# Tuning a minibinder against a Streptomyces DUF3168 protein

The target, a DUF3168 domain-containing protein from Streptomyces: MSRITDAMEHLADRIRAGVDRPVTTDPRNVVAPCVLVPPPMLTPGGVACGGHKYRWRILVVGTPGARAELDPLGRLLDDVLEVLEDEGPGWTLAELVAFEPYDAGATEPSMAYQVEIEEYAP

The starting minibinder, 83 residues long: SEDEQYWMRKLIELLQYLREVVDGGMEPEEAIEALESIIDSLEELMEEMPDDEILQDLLEQTIEHVEFRIEEFEEERRRRERQ

Here is the predicted structure of the unmutated complex.
């Protein structure tokens, strides 16, 4: 449909092939642990190739709760980073953040890793 | 356990505040003070938490992230002073 929606699903599909947890582009469908692929930021590519520079901030979302949930989060992060390293386009930063669920009244906040990715695409 | 839930909740609250400071449009001087307070809270949390290598490493990494943000705001402050 749109260029951005297509790019989101393409990145989600790539990650989905390398992890055994859900990958979603819709924050309403987050069931932790999972990966959320939000819309990217776009800037002009600027070079002779044309196209755009996409900056992604994907979220590797952990389960709310006790200390024991950190290990599954770390393992999922490792799997995601491996996909990005092996299949492209790599990653530039992974940062621990708080994740606010779409329905904050029903679901408690959790920890997540925000993984920054830069890639060029038409 | 209840104790583990308490420590994890405290960490998440600090991460929520960190995001608010970084994203919230504070003046650099104000943001730096808040970030320094977050470091103090993280260090206090490290002292109160169980002796758990993985959790301690995570808190240390978080402190390093906050220090990186402080440097970003210090650079912004210096930029504004030159204008």
């Amino acid at each position: 449909m749109s260029r951005i929606t297509d790019a989101m699903e393409h990145l989600a599909d790539r990650i989905r092939a390398g992890v055994d947890r859900p990958v979603t582009t819709d924050p309403r469908n987050v069931v932790a642990p999972c990966v959320l692929v939000p819309p990217p930021m776009l800037t002009p590519g600027g070079v002779a190739c044309g196209g755009h520079k996409y900056r992604w901030r994907i979220l590797v979302v952990g389960t709310p709760g006790a200390r024991a949930e950190l290990d599954p989060l770390g393992r999922l992060l490792d799997d995601v980073l491996e996909v990005l390293e092996d299949e492209g386009p790599g990653w530039t930063l992974a940062e621990l953040v708080a994740f606010e669920p779409y329905d904050a009244g029903a679901t408690e906040p959790s920890m997540a890793y925000q993984v920054e990715i830069e890639e060029y695409a038409p | 356990s209840e104790d583990e839930q308490y420590w994890m909740r405290k960490l998440i609250e600090l991460l929520q505040y960190l995001r608010e400071v970084v994203d919230g449009g504070m003046e650099p001087e104000e943001a730096i003070e808040a970030l320094e307070s977050i470091i103090d809270s993280l260090e206090e949390l490290m002292e109160e938490m169980p002796d758990d290598e993985i959790l301690q490493d995570l808190l240390e990494q978080t402190i390093e992230h906050v220090e990186f943000r402080i440097e970003e705001f210090e650079e912004e402050r210096r930029r504004r002073e030159r204008q």

The site on the target ran from a helical patch bearing R67 and L70, across strand residues E95 to A98 and M111, to the loop residues E100 and P109. The binder's first helix laid M8, L11, I12 and L15 on the largely nonpolar middle. From its third helix, H65 and R69 met target E95, while I54, L55 and the loop residue D52 gathered around target R67.

All structures here were modelled, and the effects on binding are estimates that no experiment has tested. Each design was built from, and compared with, the best one so far, called the parent. Mutated positions always belong to the binder.

## The central strands and target E95

The first design combined L to I at position 11, L to K at 15, R to Q at 19 and L to M at 55. Predicted binding was much weaker, with no reliable bound structure. Binder L15 had rested on target L96, V97, A98 and M111, so a charge there was a plausible cause, although the mutations could not be separated. The starting design remained the parent.

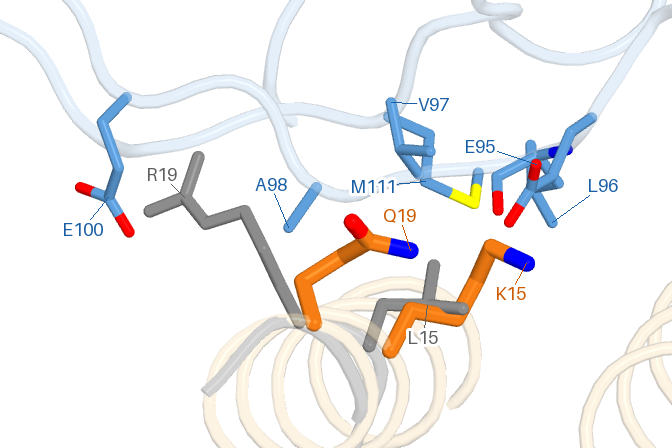
L to K at 15 and R to Q at 19, overlaid on the parent's pose near target L96, V97, A98 and M111, with old side chains gray, new ones orange and target residues blue. These views use one predicted model apiece and draw its polar contacts as dashes; some don't hold up in repeat predictions, and the text doesn't count them.

With I to M at position 12 and H to N at 65, the modelled interaction got stronger. Methionine kept isoleucine's contacts with target P109, S110 and M111 and also reached A98, as a longer, unbranched chain can. Asparagine still lay against target E95 but lacked histidine's hydrogen bond, and binder R69 gained a salt bridge to target E116. Either mutation could have helped, and both were carried forward.

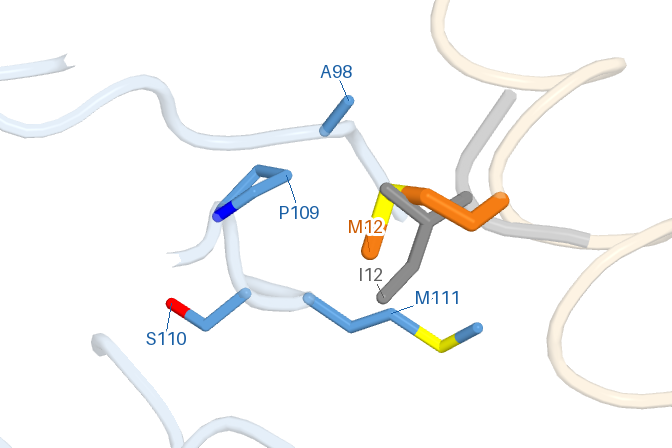
I to M at position 12, beside target A98, P109, S110 and M111.

Next came E to Q at position 4, L to Y at 15, I to K at 54 and N to G at 65, which made predicted binding much weaker. The complex could not be modelled with confidence. Tyrosine may have crowded the strands, lysine may have repelled target R67, and glycine tends to destabilize helices. None was kept.

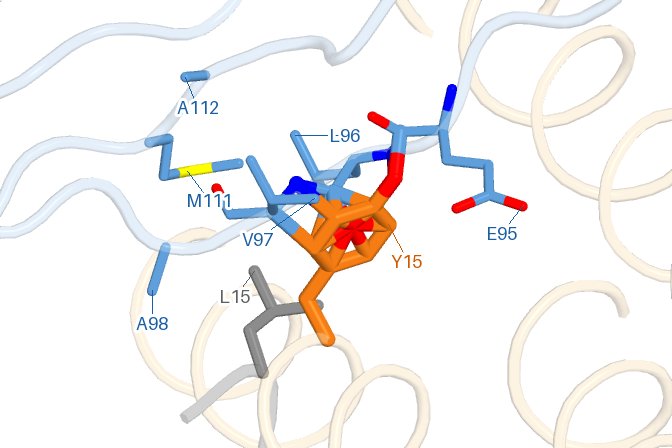
L to Y at position 15, over target L96, V97, A98 and M111.

R to Q at position 69, on its own, weakened the modelled interaction greatly and left no dependable pose. The arginine had formed salt bridges with target E95 and E116, which neutral glutamine could not reproduce. That loss probably mattered in this parent, though one substitution could not show that the position always needed a charge.

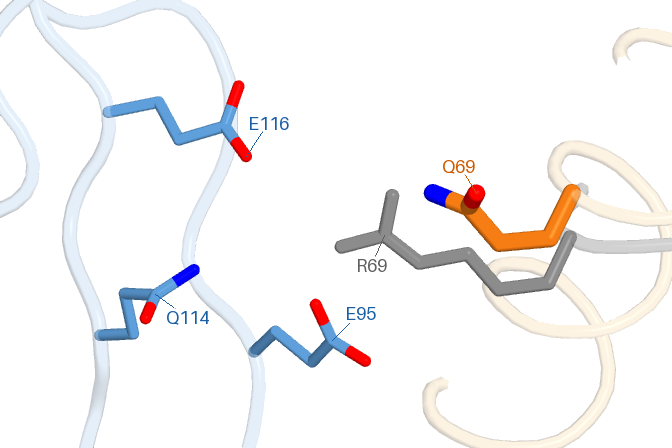
R to Q at position 69, near target E95, Q114 and E116.

After L to K at position 18, predicted binding was much stronger. Leucine had made no consistent contact, whereas lysine formed a salt bridge with target E95 and a hydrogen bond to the backbone of target L96. Binder F68 also settled against target L93. The long, amine-tipped side chain seemed well suited to an acid and a backbone carbonyl lying close together. This design became the parent.

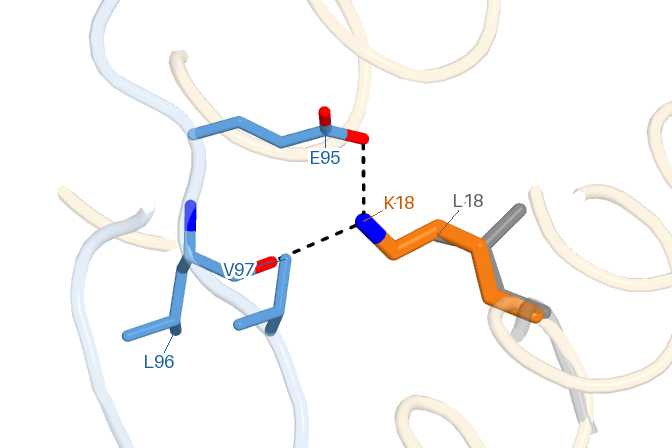
L to K at position 18, with target E95, L96 and V97.

## Target R67 and the nonpolar middle

Changing D to K at position 52 made the modelled interaction much weaker. The aspartate's salt bridge to target R67 disappeared, and lysine found no lasting partner. Binder I54 and L55 also lost touch with that arginine, suggesting that placing like charges together had loosened the whole corner. The aspartate stayed.

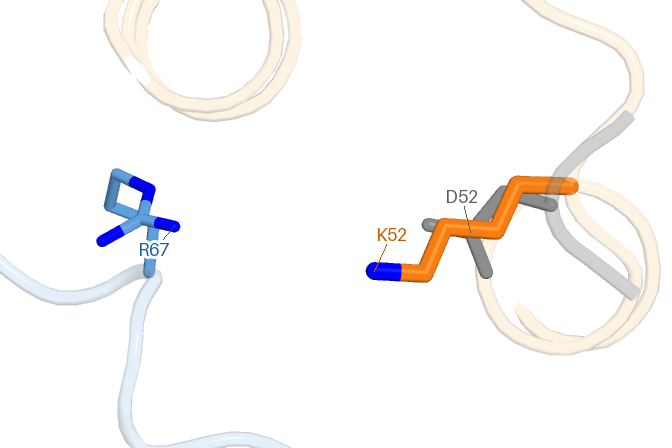
D to K at position 52, next to target R67.

A design with M to I at position 12, K to R at 18, D to E at 23 and F to D at 68 had weaker predicted binding. Arginine preserved lysine's polar contacts, and position 23 stayed clear of the target. However, position 12 no longer reached target A98, position 68 left target L93, and binder M8, I54 and L55 each lost some packing. Reduced nonpolar contact was a likely explanation, and the parent stood.

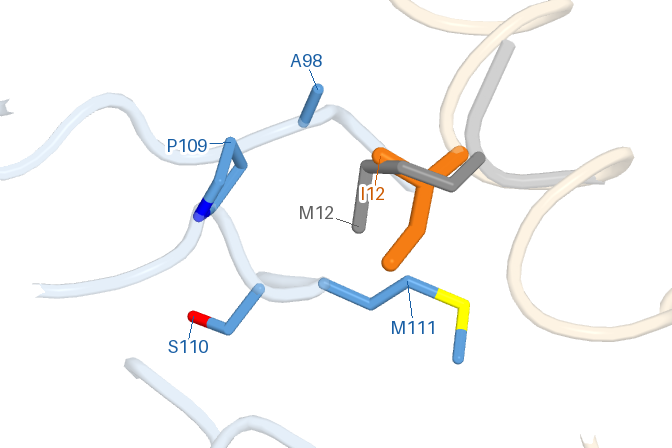
M to I at position 12, facing target A98, P109, S110 and M111.

The modelled interaction also got weaker with M to F at position 8. The ring touched target A66, R67 and M111 but missed L70, and binder L11 and L15 came away from target M111. A new hydrogen bond from binder Q61 to target Y113 did not compensate. The rigid ring probably fitted less well than flexible methionine, which was retained.

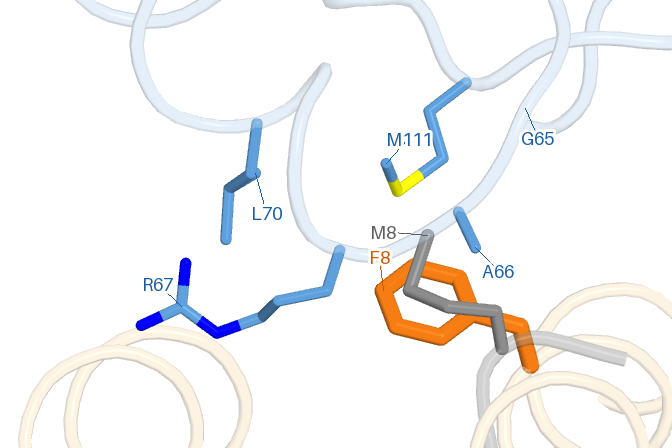
M to F at position 8, among target A66, R67, L70 and M111.

Combining L to M at position 11, R to Q at 19, I to Q at 54 and R to H at 69 strengthened predicted binding. Position 11 still rested on target M111, and glutamine 19 lay against target V97, where arginine had only grazed A98 to E100. Glutamine 54 replaced nonpolar contact with hydrogen bonds to target R67 and D71, fitting for an amide that can both accept and donate.

Histidine 69 gave up the salt bridges but packed against target E95 and hydrogen bonded to it, while binder F68 left target L93. Arginine was therefore replaceable in this setting, perhaps because binder K18 now paired with the same glutamate. All four mutations entered the parent, with no way to divide the credit.

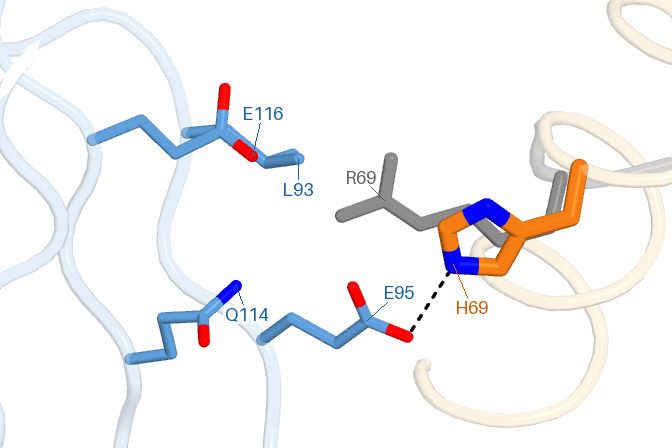
R to H at position 69, near target L93, E95, Q114 and E116.

Predicted binding became much weaker when M to F at position 8 was joined by L to F at 15, K to I at 18 and N to V at 65. No trustworthy complex emerged. The design put rings at two central packing positions and removed polar side chains beside target E95, any of which might have contributed. It was dropped.

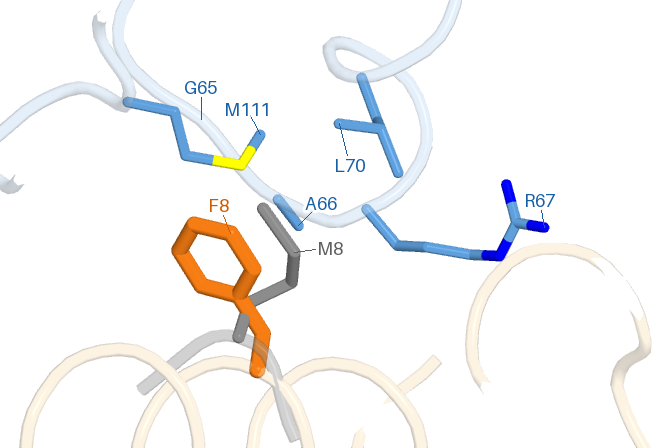
M to F at position 8, shown with target A66, R67, L70 and M111.

## Along the first helix

M to L at position 11 together with Q to L at 19 weakened the modelled interaction. Leucine 11 still contacted target M111, but leucine 19 lost target V97 and only brushed A98 and E100. The visible change was at 19, yet a poorer fit at 11 could not be excluded. Neither was adopted.

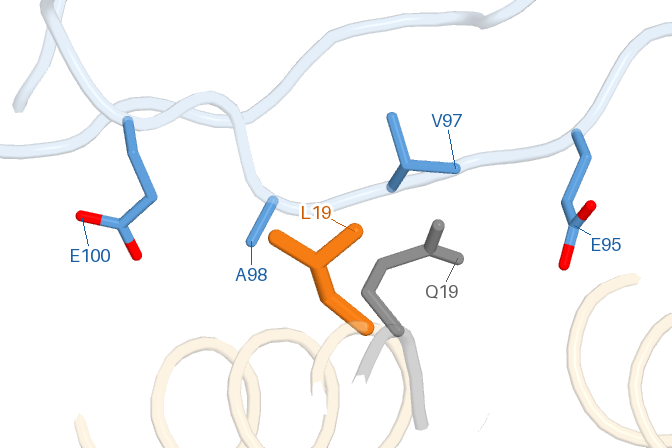
Q to L at position 19, near target V97, A98 and E100.

W to V at position 7 left predicted binding about the same. Tryptophan had only skimmed target M111, and valine made no regular contact, so the large ring apparently contributed little. Elsewhere, binder L58 gained contact with target Y113, while binder Q54 and L55 lost interactions with target R67. The parent was unchanged.

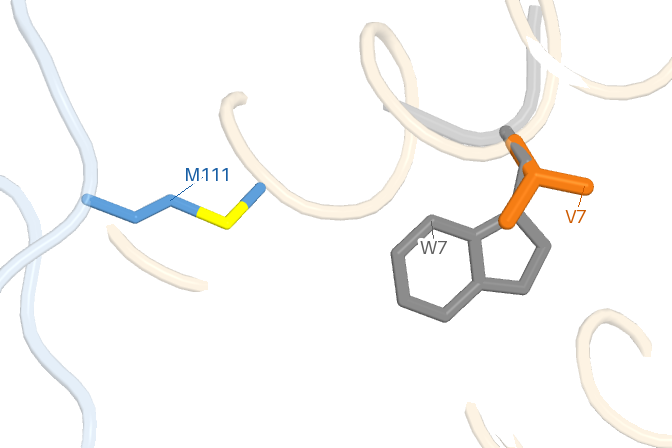
W to V at position 7, beside target M111.

For E to K at position 4, M to V at 12, K to M at 18 and L to A at 55, the modelled interaction was much weaker. Valine held only target P109, and methionine could not supply lysine's polar bonds to target E95 and L96. Binder positions 4, 8, 52, 54 and 55 all lost interactions with target R67. Fresh contacts from binder Q5, W7 and M8 suggested a shifted helix, and the design was set aside.

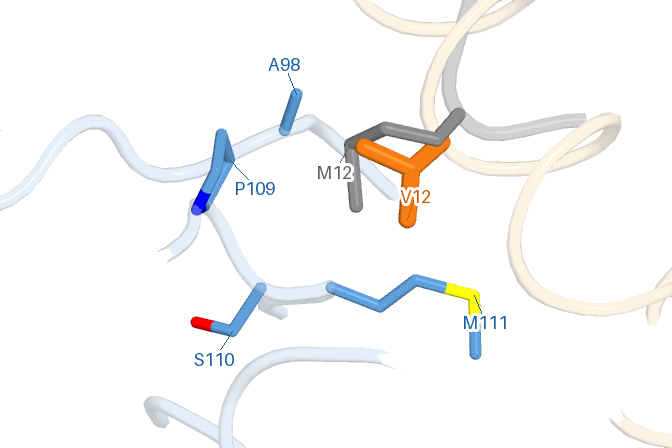
M to V at position 12, with target A98, P109, S110 and M111.

E to L at position 4 gave weaker predicted binding. Leucine still lay against target R67, but binder M8 lost both that residue and target L70, which new polar contacts to target R57 and Y113 did not offset. Glutamate was kept; its negative charge may have suited the nearby arginine even without a salt bridge.

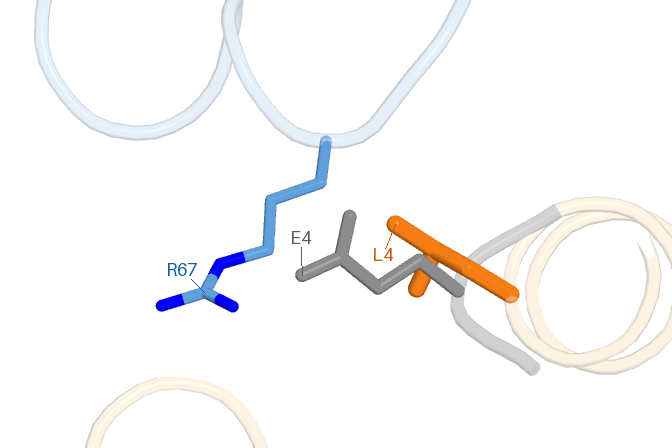
E to L at position 4, against target R67.

With Q to M at position 19, the modelled interaction was essentially unchanged. Both side chains packed against target V97, suggesting that a long, slender shape mattered more here than polarity. Glutamine remained in the parent.

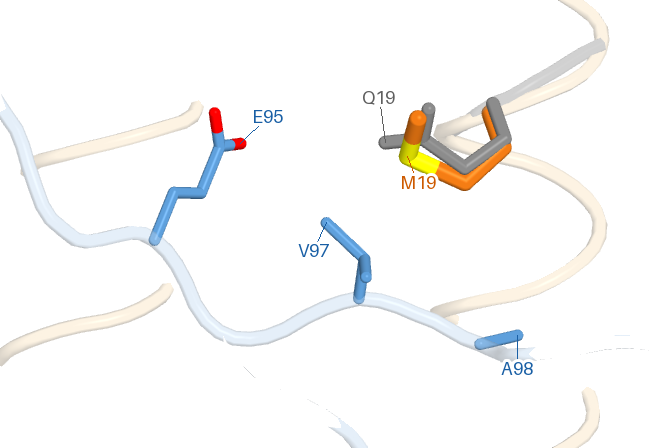
Q to M at position 19, near target E95, V97 and A98.

Another design carried M to L at position 11, M to I at 12, L to I at 15 and L to E at 55, and its predicted binding was much weaker. Leucine 11 hardly reached target M111, position 12 kept only that residue, and position 15 retained just target L96 and V97. Glutamate 55 did add a salt bridge to target R67, but this apparently could not repay the thinner central packing. The design was rejected.

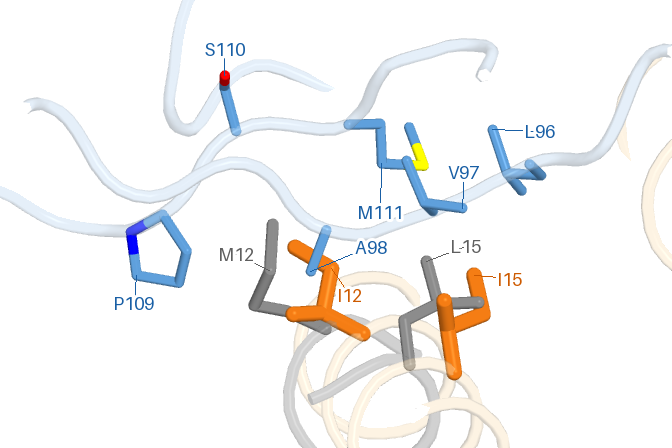
L to I at position 15 and M to I at 12, over target L96 to A98 and P109 to M111.

## Around target L70

M to Q at position 8 greatly weakened the modelled interaction. Glutamine packed against target A66 and hydrogen bonded to its backbone, but gave up target R67, L70 and M111. Binder W7 moved onto the latter two, and binder L15 lost target M111. Since glutamine is close to methionine in length, its polarity was the likely problem. Methionine stayed.

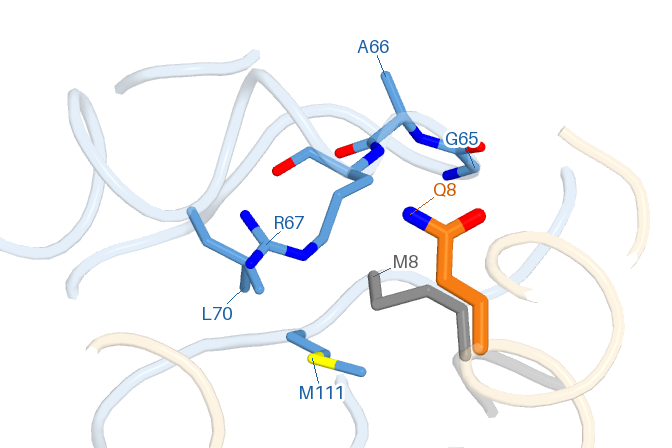
M to Q at position 8, among target A66, R67, L70 and M111.

Pairing E to L at position 4 with L to R at 58 made predicted binding much weaker. Leucine 58 had been only loosely in touch with the target, whereas arginine packed on target L70 and Y113 and hydrogen bonded to the tyrosine. Meanwhile, position 4 left target R67, binder M8 lost target R67 and L70, and binder D52 lost its salt bridge. The mutation at 4 had cost less alone, so the bulky, charged arginine probably added to the disruption. Neither mutation was kept.

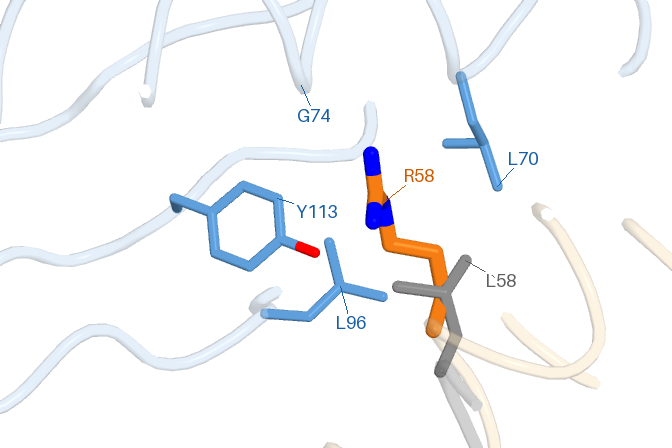
L to R at position 58, near target L70, L96 and Y113.

## What the target asks of a binder

The best design overall was the parent carrying M11, M12, K18, Q19, Q54, N65 and H69. Its predicted binding was much stronger than that of the start, and its interface was modelled with confidence.

Its sequence: SEDEQYWMRKMMELLQYKQEVVDGGMEPEEAIEALESIIDSLEELMEEMPDDEQLQDLLEQTIENVEFHIEEFEEERRRRERQ

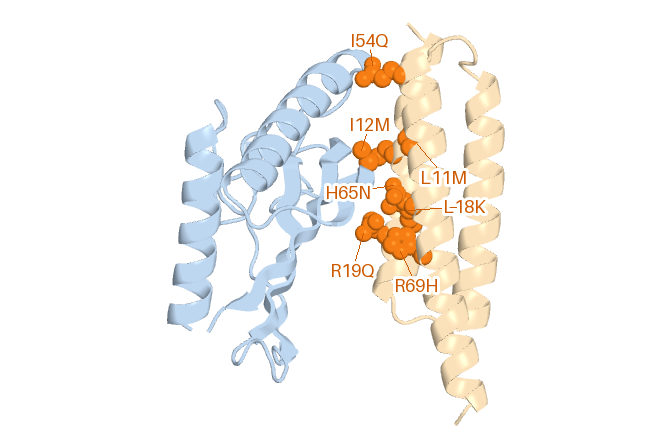
The final complex, with the target pale blue, the binder pale orange and side chains that differ from the start as orange spheres.

The predictions favored flexible, nonpolar side chains over the surface around target M111: methionine at binder positions 8, 11 and 12, and leucine at 15. The evidence was most direct at 8, where both a ring and an amide did worse. Designs with beta-branched replacements at 12, or any replacement at 15, also fared worse, though always alongside other mutations.

At the edges, the models favored matched polar partners. Binder K18, binding target E95 and the L96 backbone, gave the clearest single gain, and N65 and H69 lay against the same glutamate. Around target R67, the preferred set was binder E4, D52, Q54 and L55. Position 7 tolerated valine, and 19 accepted glutamine or methionine.

The predictions argued against a positive charge at binder position 52, glutamine at 69 in the one setting tried, and gaining a hydrogen bond or salt bridge at the expense of central packing.